# Nanobody variants against ribosome-binding factor A

A loop phenylalanine marked the binding site on bacterial ribosome-binding factor A, alongside a stretch of sheet and a charged helical face. All structures and binding effects described here were inferred by computation, and none was observed experimentally.

Target sequence: MKLVTKRQARVGDLLARTIAEMIHRKIKDPRIDGVTITGVDVSMDLKIGRVFFCIHNEDNRDQAQQGLDSSAGYLRHELRKMLRLKNVPVLSFQYDTSFEYGSKIDSILEDIEKDEKPGS

Starting nanobody (VHH): QWQLVESGGGLVQAGGSLRLSCTASGFDLDLRNMAWYRQTAGNEREWVAFINTIDFIAYAKSVKGRFTISRDNAKNTVYLQMNSLKPEDTAVYYCATTYRKTLKAEEYDYWGQGTPVTVSS

Predicted complex (target, then binder):
Amino acid sequence: MKLVTKRQARVGDLLARTIAEMIHRKIKDPRIDGVTITGVDVSMDLKIGRVFFCIHNEDNRDQAQQGLDSSAGYLRHELRKMLRLKNVPVLSFQYDTSFEYGSKIDSILEDIEKDEKPGS
Amino acid sequence: QWQLVESGGGLVQAGGSLRLSCTASGFDLDLRNMAWYRQTAGNEREWVAFINTIDFIAYAKSVKGRFTISRDNAKNTVYLQMNSLKPEDTAVYYCATTYRKTLKAEEYDYWGQGTPVTVSS
């Protein structure tokens, strides 16, 4: 079992939000269509960012993995520009097996399309 | 000091609705993952819902489509809207928090004292 510091959590949250936005709005690779970022774990030395993802159609998992891996350099470059970070972690994409899925991805997509913020 | 306080529980008829709140004091929720658990007598705590800091949300199958988790970081509060309640939803409901992406109850750092919910036939 491993502790996560507030610093790791803060960097992870920032990366997760920014990567999710770039994947949703900027990347045109059809292999990553339908990918949802579920979080980013950052190493204690902040050199590695493990980016967790899921996909609604699990049959496309391997294609999504390949598309994300091929986009890692581009994403890292864009992160450096957008966040003005001197040292952006190396991105490692990993399929998220933590949760049982059904309509959970649909719920996230509905919130993005309908509302400027969750909860009301 | 560090507290999570649940509220909003009570007695409700089947088919009814309740909204649970979980407010933190002594620490901020804005970087923390939050979960709701529930427990009936003689059983282990059962995971109900999870929300992380980027609004990724997950539900147990037994509550999907009926329950909605949300958070308001400005109020340091997490909510559980429970609709279409059934007698089997009767339990003590707990909120919990962690920095980890996990559904293992033992990996949650802070727990509320619980709010009882009773759903009558």

Residues are numbered sequentially along each chain, without an antibody numbering scheme. Each mutant was built on the incumbent, the best design up to that point, and all swaps were in the binder.

## 1. T53K+L103Y

When introduced into the starting binder, T53K+L103Y severely impaired predicted binding. In CDR2, T53 had hydrogen-bonded to target D13 and made a backbone hydrogen bond with target R17, while L103 in CDR3 had rested against target F99. The mutant could not be placed reliably on the target. A long, positive lysine may have suited the space beside R17 poorly, but neither swap was tested alone.

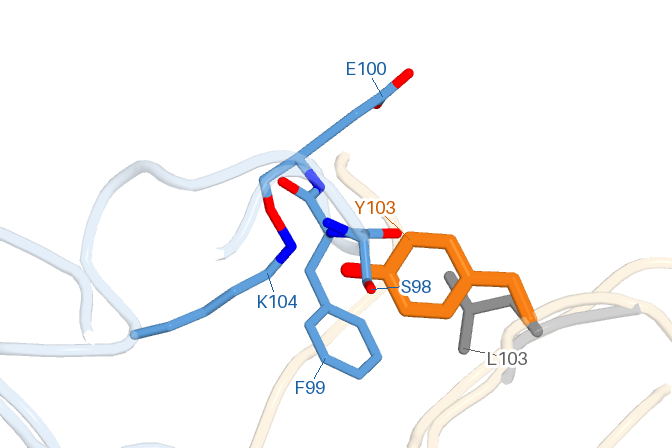
L103Y is laid onto the earlier pose near target S98 and F99, with the old side chain gray, the new one orange and target residues blue. Each close-up shows one of several predicted models, with close polar atoms joined by dashes; the text goes by what most predictions agree on, which may be fewer bonds.

## 2. L103P

Relative to the incumbent, L103P neither raised nor lowered predicted affinity appreciably. Proline kept the leucine's contact with target F99 and also touched target S98, but binder K101 lost its hydrogen bond to S98. Gain and loss may have cancelled, and the starting design was retained.

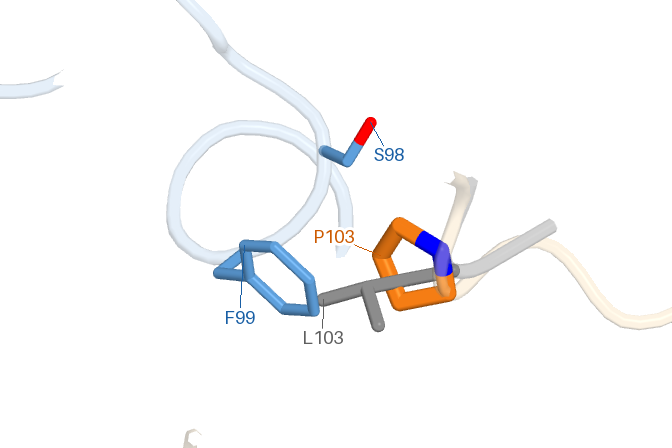
L103P is shown beside target S98 and F99, with the old binder laid onto the new pose.

## 3. Y99W

In comparison to the incumbent, the binder carrying Y99W showed a gain in predicted affinity. The CDR3 tyrosine had lain against target V4, K6 and A9, whereas tryptophan found no lasting partner. The binder shifted: I54 met target D13 as L31 left it, and K101 gained a backbone hydrogen bond with target S98. Any benefit therefore seemed indirect. Y99W was carried forward.

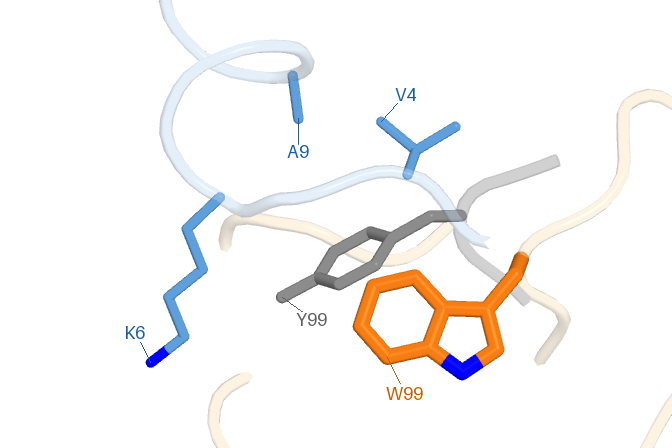
Y99W is shown with target V4, K6 and A9.

## 4. K101H

Computed scoring against the target placed K101H above the incumbent. The CDR3 lysine had touched target F52, with a salt bridge to D96 and a backbone hydrogen bond to S98. In an altered pose, histidine nestled against target T38, F52 and F99, hydrogen-bonded to D96 and made a backbone hydrogen bond with D41. A compact polar ring plausibly suited this mix of aromatic and acidic neighbors.

Elsewhere, binder framework residue W47 reached target F99 and binder W99 met target K6 and A9, although binder I54 and F56 gave up some packing. K101H was kept.

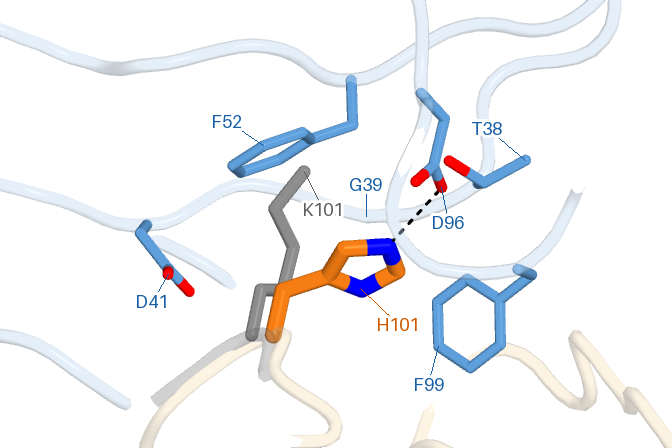
K101H is shown among target T38, D41, F52, D96 and F99, with the old binder laid onto the new pose.

## 5. T53D

Placed in the incumbent, T53D seemed highly unfavorable to modelled binding. Threonine had bonded to target D13 and R17, and with aspartate no dependable binding arrangement emerged. A likely reason was that a hydroxyl able to donate a hydrogen bond to D13 had become a carboxylate that would repel it.

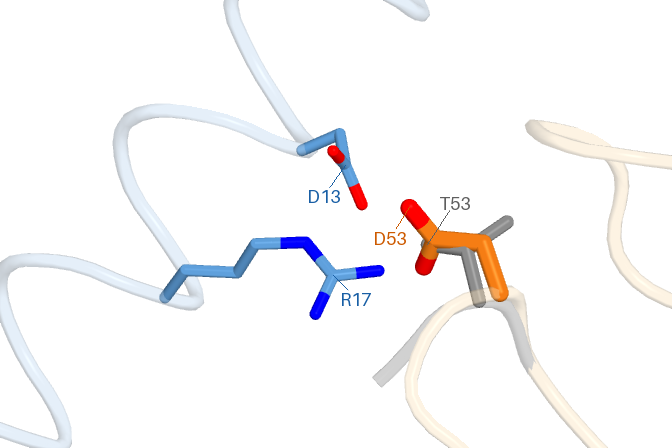
T53D is laid onto the earlier pose beside target D13 and R17.

## 6. F50I+N52H

For the F50I+N52H mutant, predicted affinity declined steeply. In CDR2, F50 had leaned on target F99, and N52 had hydrogen-bonded to the backbone of target T38. The mutant's position on the target was uncertain. Loss of the aromatic ring, the short amide or both could have been responsible.

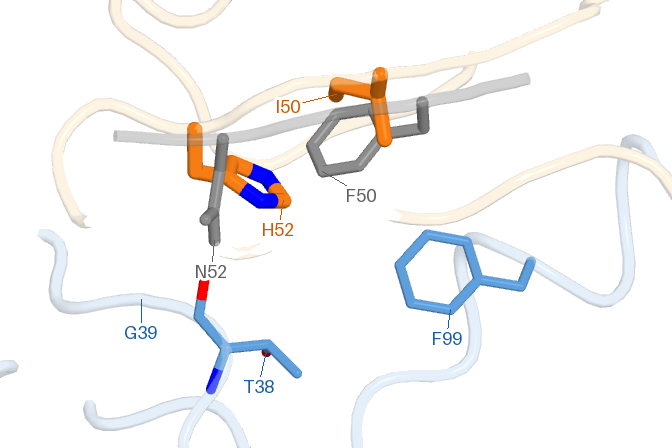
F50I+N52H is shown with target T38, G39 and F99.

## 7. F56M

Introducing F56M impaired predicted binding. The CDR2 phenylalanine had spanned target T38 and F99, but methionine reached only T38. The pose moved, separating binder W99 from target K6 and bringing binder R100 near the similarly charged target R50. A rigid ring apparently braced this surface better than a flexible chain.

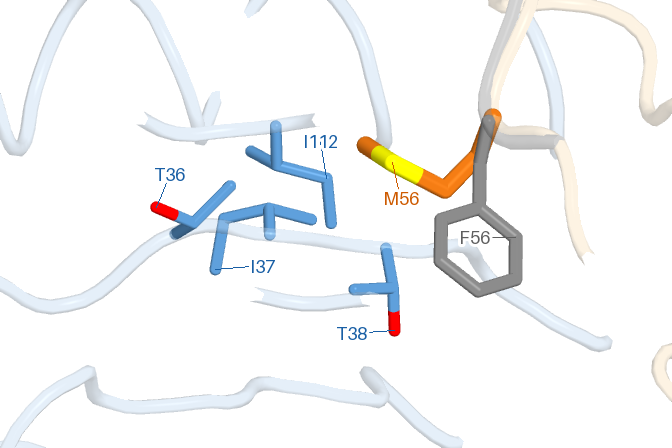
F56M is shown near target T36, I37 and T38, with the old binder laid onto the new pose.

## 8. H101R+L103F

With H101R+L103F, expected affinity was lowered relative to the incumbent. Arginine formed salt bridges with target D41 and D96 and still touched F52 and F99, but lacked histidine's contact with T38. Binder F103 touched target F99, where leucine had by now also reached S98. As the binder repositioned, its W47 and W99 lost their packing. The new salt bridges evidently did not compensate, although the effects of the two swaps could not be separated.

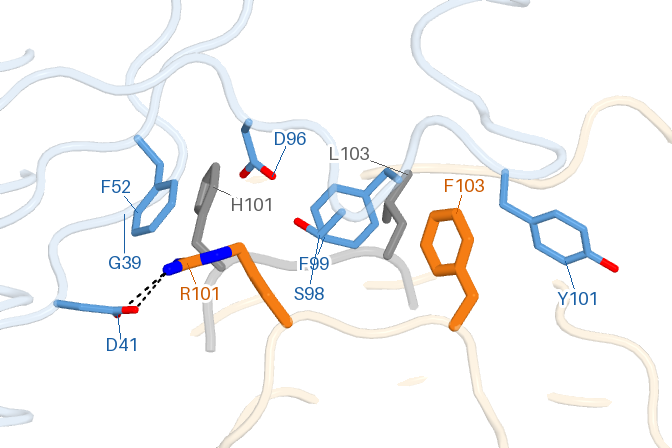
H101R+L103F is shown with target D41, F52, D96, S98 and F99.

## 9. L103P

Compared with the incumbent, which now held W99 and H101, the binder carrying L103P showed a gain in computed affinity. Proline covered target S98 and F99 just as leucine had, and binder I54 gained contact with target T38. The same swap had been neutral in mutant 2, where it cost a hydrogen bond from K101. With histidine there instead, proline may have stiffened CDR3 without that penalty. L103P was carried forward.

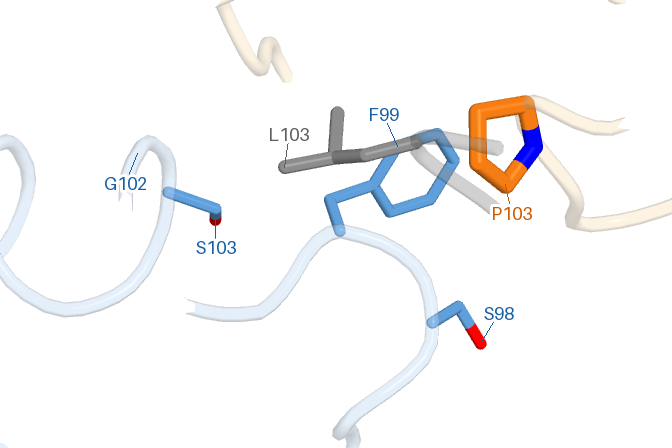
L103P is shown with target S98, F99, G102 and S103.

## 10. I54F

Scoring of I54F put its predicted binding below the incumbent's. Phenylalanine preserved the CDR2 isoleucine's contacts with target A16, R17 and T38 and added G39. The contacts did not explain the decline.

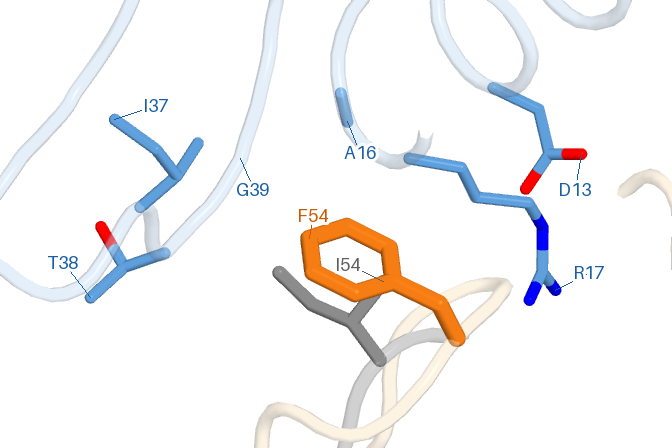
I54F is shown with target A16, R17, T38 and G39.

## 11. N52Q

N52Q appeared unfavorable to predicted binding when placed in the incumbent. Asparagine's hydrogen bond to the backbone of target T38 gave way to simple contact with G39, and the binder shifted. Glutamine carries the same amide one carbon farther out, which suggested that the bond depended on side-chain length.

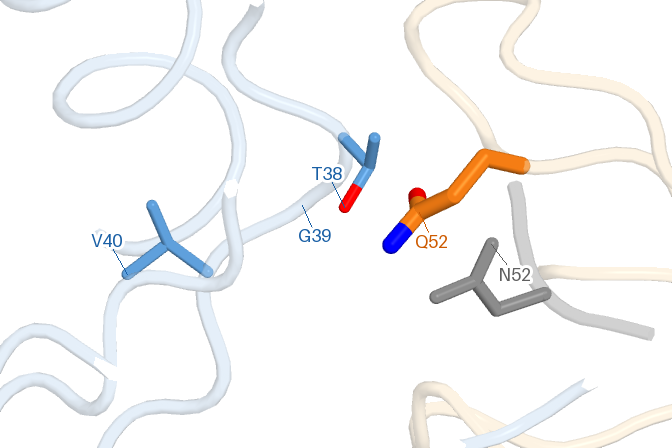
N52Q is shown beside target T38, G39 and V40.

## 12. A58K+R100S

For A58K+R100S, modelled affinity declined. In CDR2, K58 touched target F99 as alanine had. In CDR3, R100 had only grazed target Q8, D41 and V42, and serine likewise just brushed V4 and D41. The pose changed and binder I54 left target T38. Crowding by lysine near F99 was possible, but the serine could also have contributed.

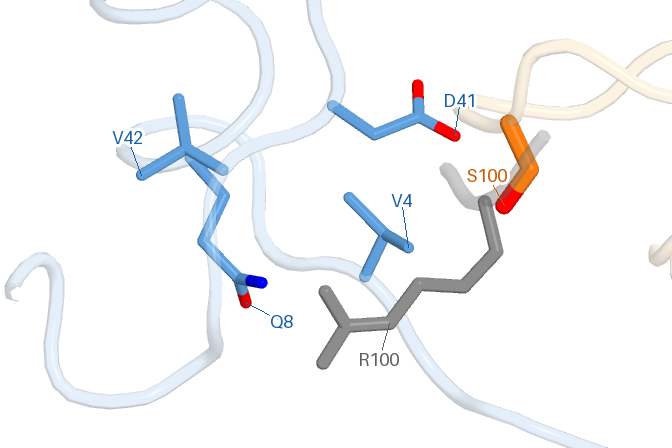
R100S is shown with target V4, Q8, D41 and V42.

## 13. H101P

When introduced into the incumbent, H101P greatly impaired predicted binding. Proline sat against target G39, D41 and F52, without histidine's hydrogen bonds to D41 and D96 or its packing against T38 and F99. The binder moved, and its R100 gained a salt bridge to target D41. Having neither a backbone NH nor a polar side chain, proline probably could not satisfy these acidic residues as histidine had.

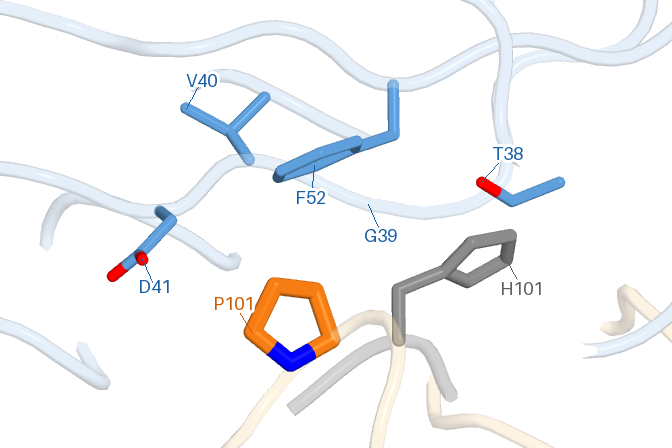
H101P is shown near target T38, G39, D41 and F52, with the old binder laid onto the new pose.

## 14. L29F+W99Y

Relative to the incumbent, L29F+W99Y raised predicted affinity. The restored tyrosine added target V4 to tryptophan's contacts with K6 and A9. Binder position 29, in CDR1, made no persistent contact before or after, but its neighbor D28 now met target K6.

Tryptophan had been preferred in mutant 3, so either the intervening CDR3 swaps changed that preference or F29 helped indirectly, perhaps by reshaping CDR1. Neither swap could be credited alone, and both were kept.

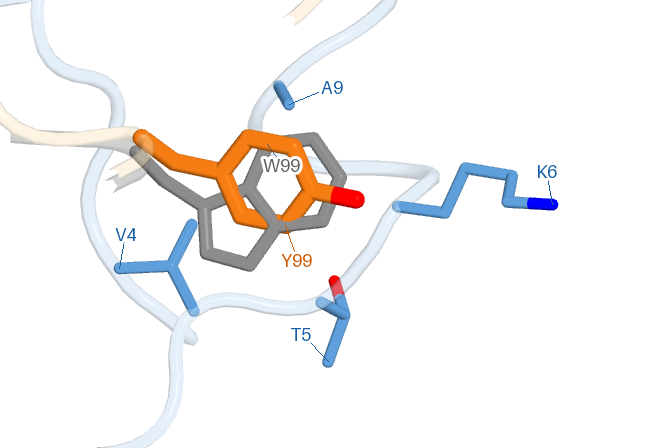
W99Y is shown with target V4, T5, K6 and A9.

## 15. A58R+H101K

In comparison to the incumbent, the binder carrying A58R+H101K showed a loss of predicted affinity. Arginine retained alanine's contact with target F99. Lysine touched target T38 and F52 and formed a salt bridge with D96, but lacked histidine's F99 contact and backbone bond with D41. Binder I54 also lost target A16, and binder P103 lost target S98. The result agreed with mutant 4, although R58 may have shared responsibility.

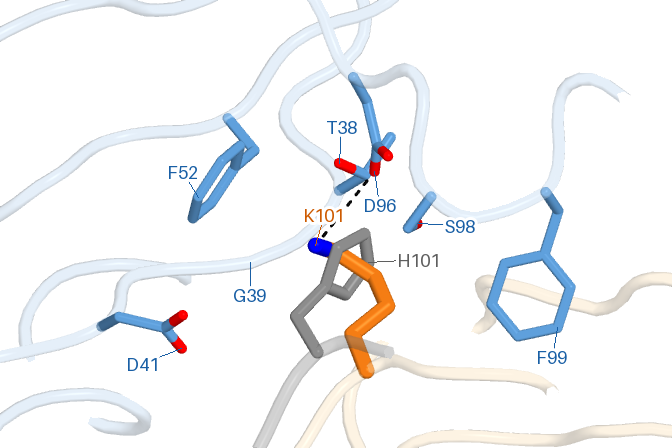
H101K is shown among target T38, D41, F52, D96 and F99.

## The best design and what the target favors

Mutant 14 ranked highest, with predicted binding far better than that of the start. Its net swaps were L29F+K101H+L103P, and its interface was modelled with confidence.

Final sequence: QWQLVESGGGLVQAGGSLRLSCTASGFDFDLRNMAWYRQTAGNEREWVAFINTIDFIAYAKSVKGRFTISRDNAKNTVYLQMNSLKPEDTAVYYCATTYRHTPKAEEYDYWGQGTPVTVSS

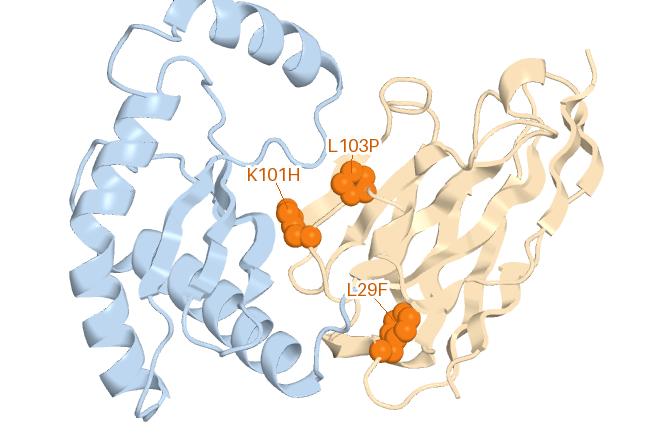
The final complex is shown with the target pale blue, the binder pale orange and side chains that differ from the start as orange spheres.

The predictions favor surrounding target F99 with rings and small nonpolar groups, here binder W47, F50, F56, A58, H101 and P103. Histidine is preferred at binder position 101, where it combines packing against target F52 and F99 with hydrogen bonds to D41 and D96. Proline at 103 helped only in the later background that included this histidine.

In CDR2, they favor short polar side chains, with N52 bonding to the backbone of target T38 and T53 to target D13, plus an aliphatic I54 against target A16 and R17. Binder Y99 covers target V4, K6 and A9, though it outranked tryptophan only when paired with F29.

They disfavor charge at binder position 53, a longer side chain at 52, phenylalanine at 54, methionine at 56 and proline at 101. Long basic residues at 58 also fared poorly, but were tested only in pairs. At this site, added contacts or salt bridges did not reliably improve predicted binding.